The starting design was a helical minibinder of 66 residues, directed against a START domain-containing protein from jawed vertebrates. Binding was never measured: all structures and outcomes described here were computed.

Target sequence: MDYEHKAKAVGDCLLSYKRDESGWKVCKKSNDVVVSWRPSSEFPGNVYKGEGIVSGSPEKVWECLKPVPSGLRVKWDNNVKRFELLEQITEDISICRTVTPSAAMGIIAPRDFVDVILVKQYEDGTISSNATNVSHSGCPPQSGYVRGFNHPCGCVCVPIAGEPNKTQVFSFFQTDLGGFLPRSVVDSFFPSSMAEFYSNLSKAVKSLKGL

Starting binder sequence: EMSLKEKFEFVSKEFMKFLKEKIKTGKELKKYKKVLKKLKKLIEKNKDLISPKFFKEFMKFYHENQ

In silico complex, binder last:
């Protein structure tokens, strides 16, 4: 598996989604986020885009989002029950497993995902996580979980000129949850899940000390 | 804004529609009936989160497909 090639391609894909300001349909607005969707070119489902401003510096926001085993994501993100490093490929590219909890009183079984993740820093201070599904010999499908499939996804944290304590956060979700799960259920849940993500991220950033 | 009760009933109804379609086509029938058994256990356990009308409808569907 050429993880580096795949990781770089996902980075380019997320930039492409961010640059394309047309072709998205708004499906949810909250105080924290505008959620939009478009049909995926990767699978017969949707790409969801979140756009929101988080009250915190890019460094604080990234501290809450960075995809590392000792990271804060599991503490505030209700959809990330466990996060495991499977292999560090380069300084900026890793293979990770993410576990989601059951949902809807157990109707939606827990999922796990195995992704390659590229962390990319830009000259303007933008930091992104860029992830997609990979296979890894250290983590075959495991009993008790439905193996999901992330198509290109991640977050892009953009500094706002003149506003050092605010960050524009783009998020992209393109997930096949797998199993015998109706797509209508998936599509009805994603916008609300993204709104919850932004609300909880904002709270986590505000509770950070020392940044 | 959907409450937990409303979310559980919505998801349960969507699963019943999905299973009706999949069982009707006959492909992987044993697999879908296994999913139906799991859903039945959850609906019975959480009977108070759904309308009595839907519970009766679901149990009829379940028994017709055993």
């Amino acid at each position: 598996m050429d993880y580096e090639h795949k990781a770089k391609a996902v980075g380019d894909c997320l930039l492409s989604y961010k640059r394309d300001e047309s072709g998205w349909k708004v499906c949810k607005k909250s105080n924290d986020v505008v959620v939009s969707w478009r049909p995926s070119s990767e699978f017969p489902g949707n790409v969801y885009k979140g756009e929101g401003i988080v009250s915190g510096s890019p460094e604080k926001v990234w501290e809450c989002l960075k995809p590392v085993p000792s990271g804060l994501r599991v503490k505030w993100d209700n959809n990330v029950k466990r996060f495991e490093l499977l292999e560090q490929i380069t300084e900026d590219i890793s293979i990770c497993r993410t576990v989601t909890p059951s949902a809807a009183m157990g109707i939606i079984a827990p999922r796990d995902f195995v992704d390659v993740i590229l962390v990319k820093q830009y000259e303007d201070g933008t930091i992104s996580s860029n992830a997609t599904n990979v296979s890894h010999s250290g983590c075959p499908p495991q009993s008790g979980y439905v193996r999901g499939f992330n198509h290109p996804c991640g977050c892009v944290c953009v500094p706002i000129a003149g506003e050092p304590n605010k960050t524009q956060v783009f998020s992209f979700f393109q997930t096949d949850l797998g199993g015998f799960l109706p797509r209508s259920v998936v599509d009805s849940f994603f916008p609300s899940s993204m709104a919850e993500f932004y609300s909880n991220l904002s709270k986590a950033v505000k509770s950070l000390k020392g940044l | 804004e959907m409450s937990l009760k409303e979310k559980f009933e919505f998801v349960s109804k969507e699963f019943m529609k999905f299973l009706k379609e999949k069982i009707k086509t006959g492909k992987e029938l044993k697999k879908y009936k296994k999913v139906l058994k799991k859903l039945k256990k959850l609906i019975e356990k959480n009977k108070d989160l759904i309308s009595p009308k839907f519970f009766k409808e679901f149990m009829k569907f379940y028994h017709e497909n055993q």

The binder lay across a largely hydrophobic site formed by the target's A104–I107 loop, its F180–P182 loop and the helix that follows. Binder helix 1 spanned these elements with L4, F8, F10, V11, F15 and F18, while its E14 formed a hydrogen bond with target S184. From helix 2, K31, Y32 and V35 met target F180, and L39 and L42 met target I107. All replacements below were made in the binder, and residues numbered above 100 belong to the target.

## Variant 1: L4Y+E14D

L4 rested on target M105, and E14 touched V185 besides bonding to S184. Swapping in L4Y+E14D left a weaker predicted binder than the starting design. No reliable pose emerged. The shorter aspartate may have failed to reach S184, although the tyrosine could also have been responsible.

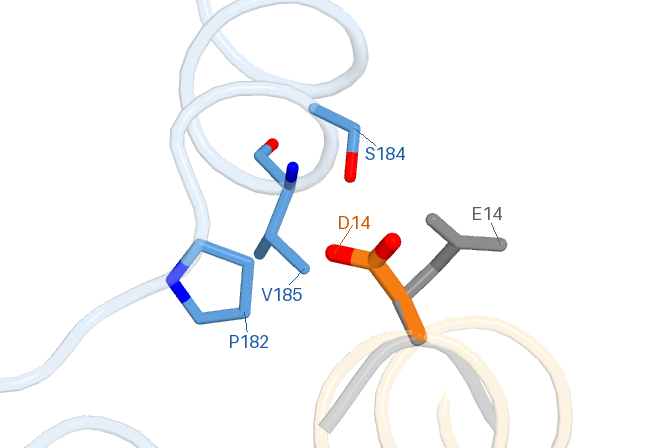
E14D overlaid on the earlier pose, with the old side chain gray, the new one orange and target P182, S184 and V185 blue. Here and below, any dashes link polar atoms that lie close in one sampled model; the text follows the consensus of the predictions, so the two can differ.

## Variant 2: K31G+L39M

K31 lay against target F180, and L39 against I107. With both replaced, predicted binding stayed about level, and the starting design was retained. M39 still met I107, but G31 lost F180, and the V11–A104 and E14–V185 contacts lapsed. The lysine's contact therefore seemed dispensable.

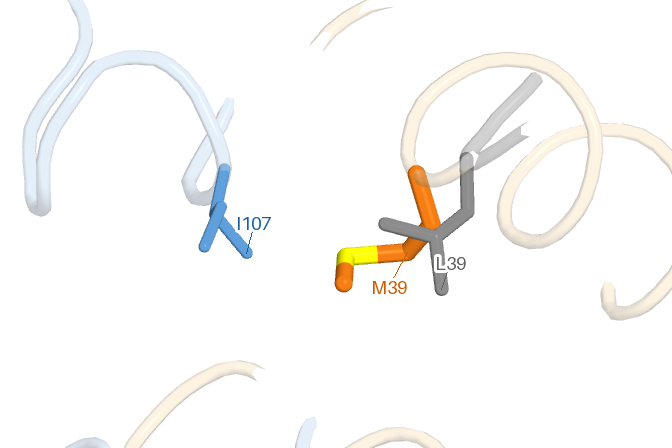
L39M beside target I107.

## Variant 3: F8L+F18R

F8 covered target M105 and I107, and F18 covered F180 and P182. The effect of F8L+F18R was to reduce predicted binding. The binder could not be placed with confidence, plausibly because each hydrophobic loop had lost an aromatic partner.

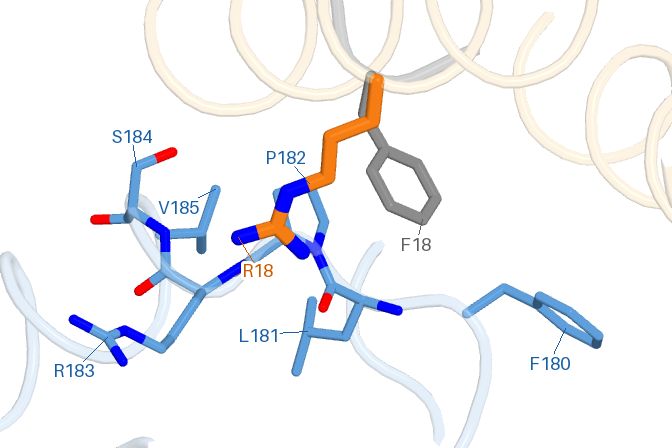
F18R overlaid on the earlier pose, alongside target F180–V185.

## Variant 4: E14D+F18I

E14 engaged target S184 and V185, while F18, a turn further along, engaged F180 and P182. The modelled interaction suffered in this variant, and its geometry was uncertain. Shortening the acid and exchanging a flat ring for a branched side chain may each have loosened the fit.

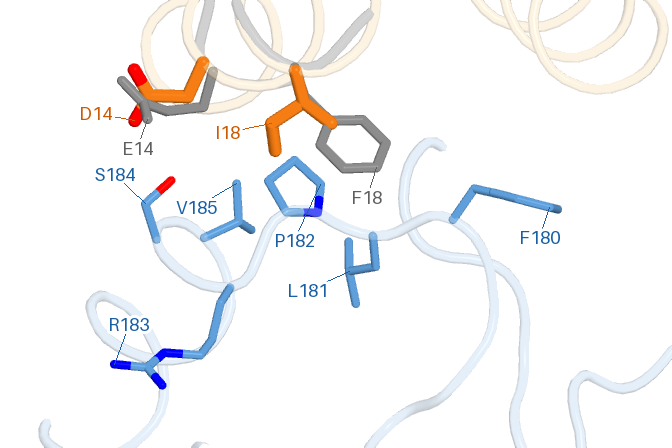
E14D+F18I overlaid on the earlier pose, near target F180, P182 and S184.

## Variant 5: F10P+Y32H

F10 contacted target S188, and Y32 contacted F180. The prediction for this pair pointed to a possible loss of affinity, with no dependable pose. Proline lacks a backbone amide hydrogen and may have distorted helix 1, while histidine offered F180 a smaller, more polar ring.

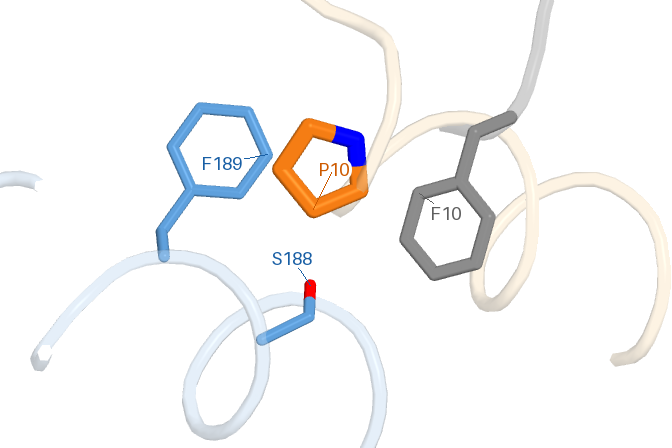
F10P overlaid on the earlier pose, by target S188 and F189.

## Variant 6: F15R+L39M

F15 bridged target I107, L181 and P182, and L39 also touched I107. Introducing F15R+L39M gave a binder expected to be weaker. Its contacts could not be assigned reliably. Because L39M had been tolerated in variant 2, the likelier cause was a charge placed between the hydrophobic loops.

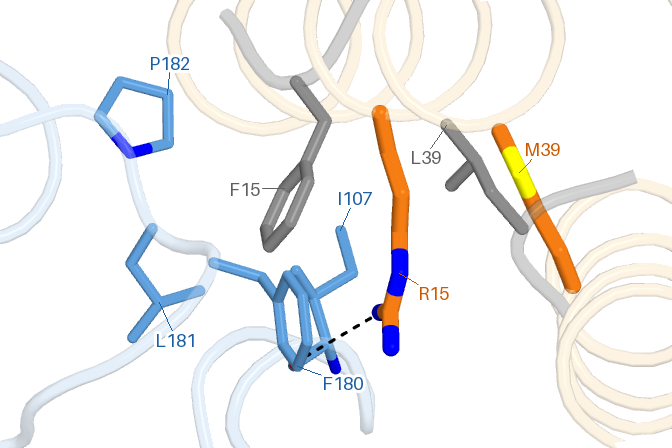
F15R+L39M with target I107 and F180–P182.

## Variant 7: F18Y+E28N

F18 sat on target F180 and P182, whereas E28, in a binder loop, only grazed F180. When both were replaced, computed binding hardly moved, and neither change was kept. Y18 preserved the ring's contacts and added L181, N28 made no lasting contact, and E14 shifted its packing from V185 to S184. The site apparently had room for a hydroxyl.

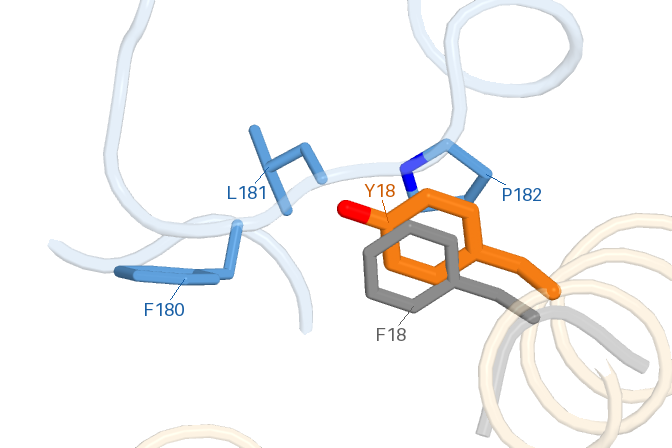
F18Y against target F180, L181 and P182.

## Variant 8: F10H+F15I+L42N+L49S

F10 met target S188; F15 met I107, L181 and P182; L42 met G106 and I107; and loop residue L49 brushed M105. Together, the replacements lowered predicted binding. No trustworthy pose remained, perhaps because so much nonpolar surface was removed at once.

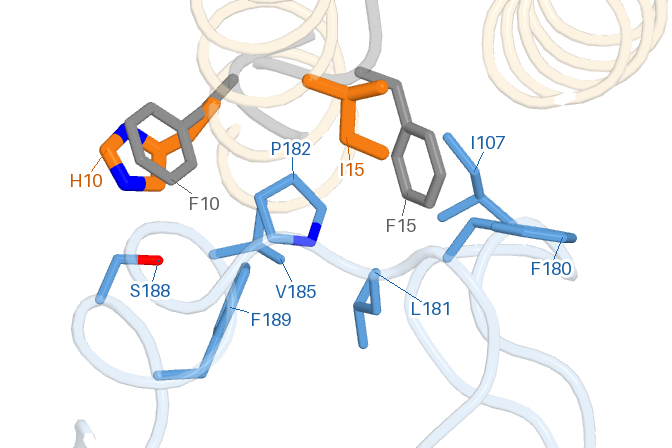
F10H and F15I with target residues including I107, P182 and S188.

## Variant 9: F18Y+N46Y

F18 lay over target F180 and P182, and N46, in helix 2, scarcely reached M105. The predicted interaction benefited, and this variant became the running best. Y18 kept both contacts, while Y46 settled against M105. Since F18Y had appeared in a neutral variant, the new ring–methionine contact was the more probable source of the gain, though it was not tested alone.

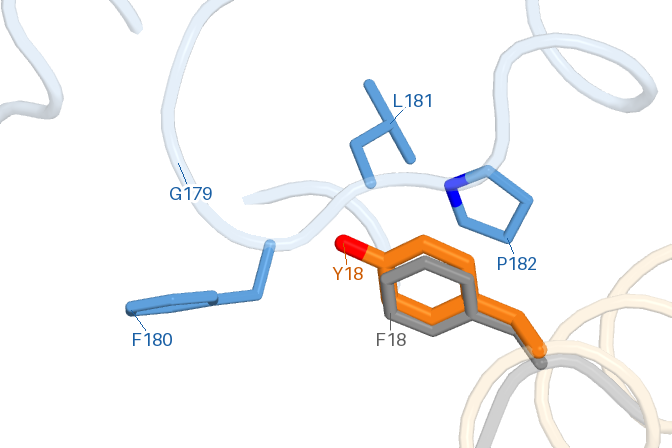
F18Y beside target G179–P182.

## Variant 10: K7R+F8Y

In the running best, K7 of helix 1 leaned on target F189, and F8 on M105 and I107. The prediction suggested little change in affinity, and the pair was not carried forward. Y8 held both contacts, R7 only skimmed F189 and S192, and F10 lost contact with F189. Both replacements were conservative, which may explain their tolerance.

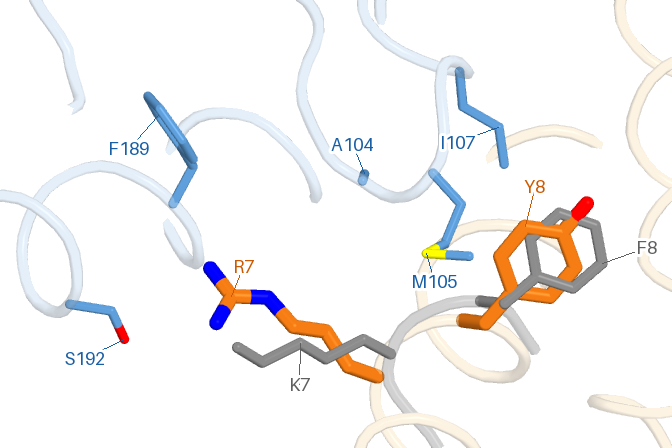
K7R+F8Y with target A104, M105, I107, F189 and S192.

## Variant 11: S12A+F15M

S12 made marginal contact with target I107, and F15 pressed against I107, L181 and P182. Swapping in S12A+F15M produced a stronger predicted binder, which became the running best. M15 retained these partners and added V185, while A12 stayed marginal. E14 gained packing against S184 and L42 against G106, whereas K7, F10 and V11 left F189. Flexible methionine may have fitted better between the loops, and alanine may have stabilized helix 1.

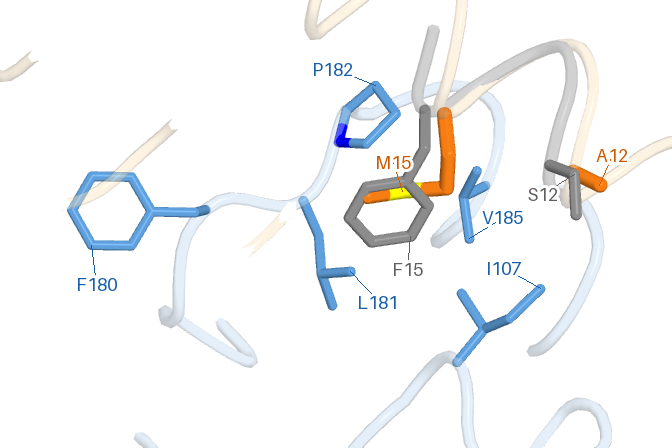
S12A+F15M with target I107, F180–P182 and V185.

## Variant 12: E28K+K31V

E28 lay at the fringe of target F180, and K31 lay directly against it. With these replacements, modelled binding stayed about the same, and the running best stood. V31 maintained the contact and K28 had no stable partner. Valine presumably supplied nonpolar surface much as the lysine's carbon chain had.

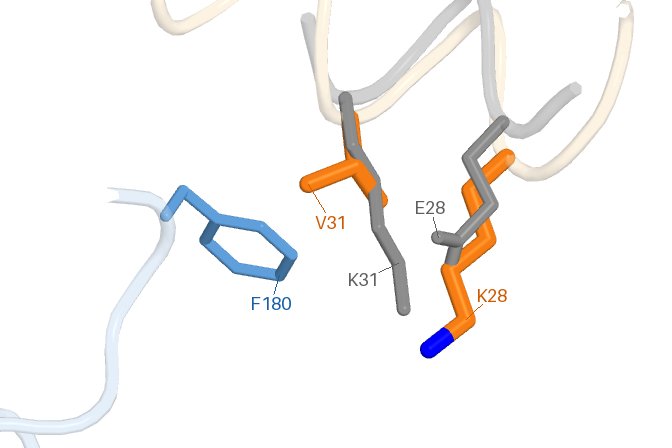
E28K+K31V around target F180.

## Variant 13: F10W+K31Q

F10 rested on target S188, and K31 on F180. The pair's effect was to boost predicted binding, making this the running best. W10 spanned S184 and S188 and Q31 kept F180, although E14–S184 packing and the M15–V185 contact disappeared. The larger ring may have covered the target helix better, but its contribution was not separated from the glutamine's.

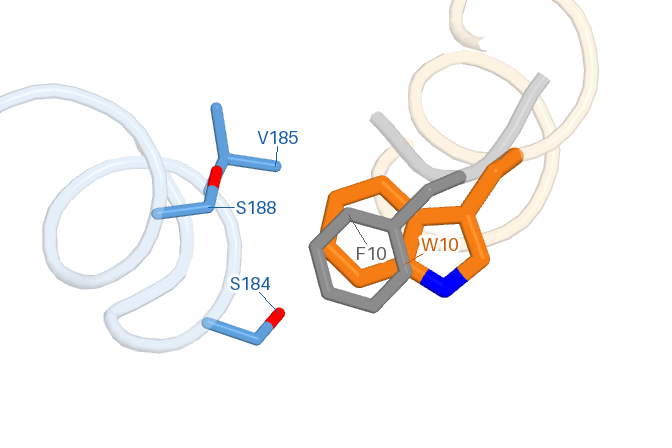
F10W over target S184, V185 and S188.

## Variant 14: W10S+Y18H

W10 covered target S184 and S188, and Y18 by now covered F180, L181 and P182. The computed interaction suffered greatly. S10 had no persistent contact, and L39 lost I107, though M15 regained V185. H18 touched L181 and P182 and hydrogen-bonded to the F180 backbone, which apparently could not compensate for the loss of two large rings.

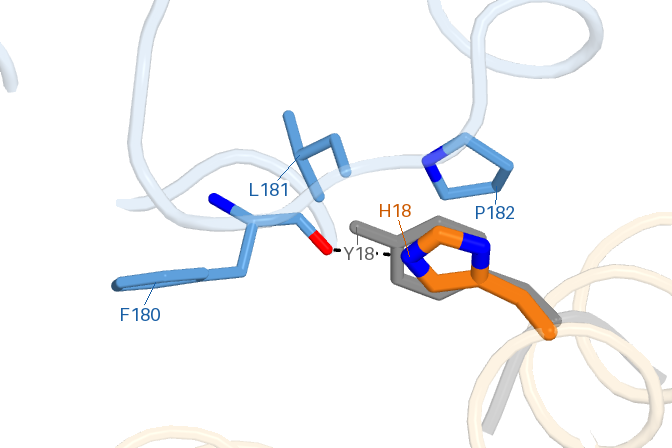
Y18H beside target F180, L181 and P182.

## Variant 15: E14Y+M15A+Y18M+Y46W

E14 bonded to target S184, M15 bridged I107, L181 and P182, Y18 lay along F180–P182, and Y46 met M105. The prediction indicated a possible large loss of affinity, and the binder's placement was unresolved. Removing the glutamate's hydrogen bond together with much of the central packing probably contributed, but no single replacement could be blamed.

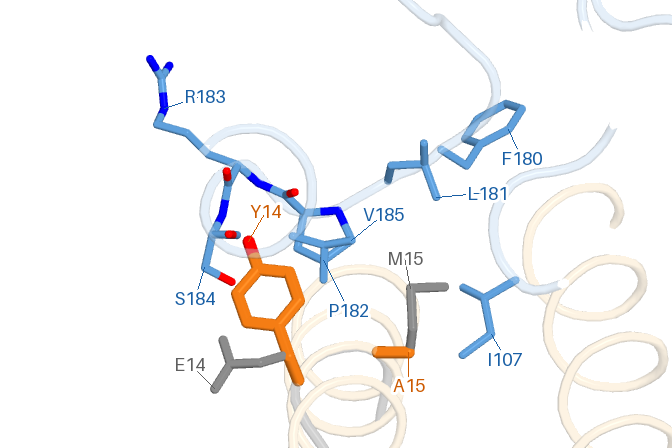
E14Y and M15A overlaid on the earlier pose, with target I107 and F180–V185.

## Variant 16: E14N+Q31M

E14 bonded to target S184 and touched V185, while Q31 touched F180. Introducing E14N+Q31M weakened the binder in the prediction. N14 kept the hydrogen bond but lost V185, and M31 stayed on F180. K7 and V11 regained F189, and M15 regained V185, so the contacts did not clearly explain the decline. Glutamate's length or charge may have mattered beyond the bond itself.

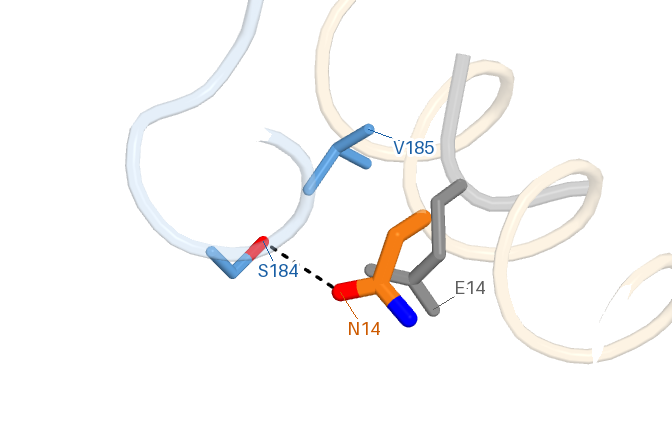
E14N next to target S184 and V185.

## Variant 17: Y18K+F54N

Y18 lay along target F180–P182, whereas F54, in helix 3, had no regular contact with the target. When both were replaced, predicted binding fell sharply. K18 still touched F180 and P182 and bonded to the L181 backbone, and N54 remained off the interface. Lysine may have been a poor substitute for a flat ring, or losing F54 may have unsettled the binder's fold.

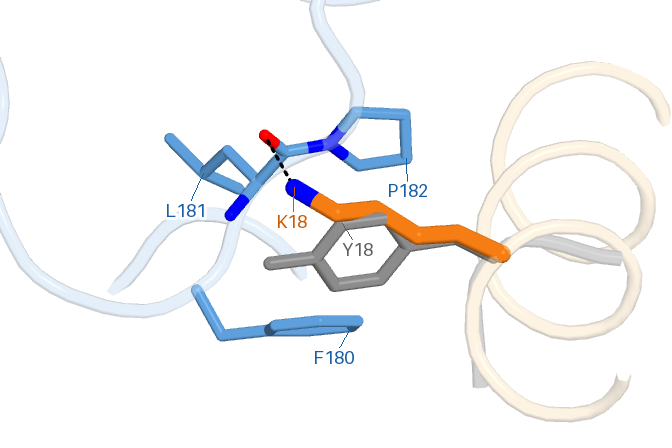
Y18K against target F180, L181 and P182.

## Variant 18: K7L+L42K+Y46A+L49W

K7 had no consistent partner, L42 met target G106 and I107, Y46 met M105, and L49 only brushed M105. The combined effect was to raise predicted binding, and this variant became the running best. W49 now lay against M105, which A46 and L4 no longer engaged. K42 kept only G106, L7 grazed A104, and M15 lost I107. Tryptophan may have covered M105 more effectively, but the contacts alone did not account for the gain.

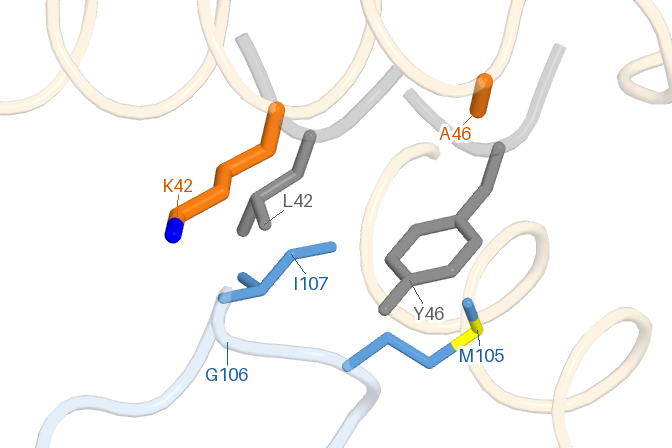
L42K and Y46A near target M105, G106 and I107.

## The best design and the target's preferences

Variant 18 was the best overall, with a confidently modelled interface and predicted binding far better than at the start. It accumulated the changes of variants 9, 11, 13 and 18, amounting to K7L+F10W+S12A+F15M+F18Y+K31Q+L42K+N46A+L49W.

Final binder sequence: EMSLKELFEWVAKEMMKYLKEKIKTGKELKQYKKVLKKLKKKIEKAKDWISPKFFKEFMKFYHENQ

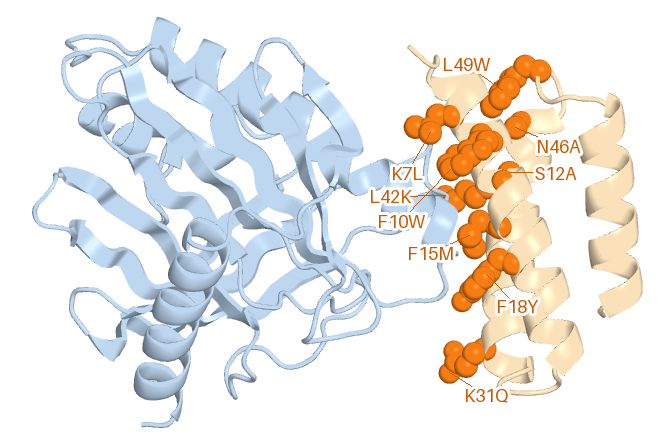
The final complex, with the target pale blue, the binder pale orange and side chains that differ from the start as orange spheres.

The predictions favored broad nonpolar coverage of both target loops and the adjoining helix, although preferences at single positions remain inferences because replacements always came in groups. On the binder's first helix, they favored phenylalanine or tyrosine at 18 over target F180–P182, methionine at 15 against L181 and P182, and tryptophan at 10 over V185 and S188. Glutamate at 14 supplied the hydrogen bond to S184, and every variant that replaced it fared worse.

The other target loop was served by an aromatic ring at binder position 8 on M105 and I107, valine at 11 on A104 and I107, and leucine or methionine at 39 on I107. A further ring on M105, from position 46 or 49, accompanied predicted gains, and position 42 could meet G106 with leucine or lysine. Binder Y32 and V35 flanked target F180, while position 31 accepted varied side chains.

The predictions disfavored variants with proline in helix 1, small or polar residues at 10, a positive charge at 15 or 18, or reduced hydrophobic bulk at these central positions. New hydrogen bonds from position 18 to the target backbone did not rescue variants that had given up the tyrosine.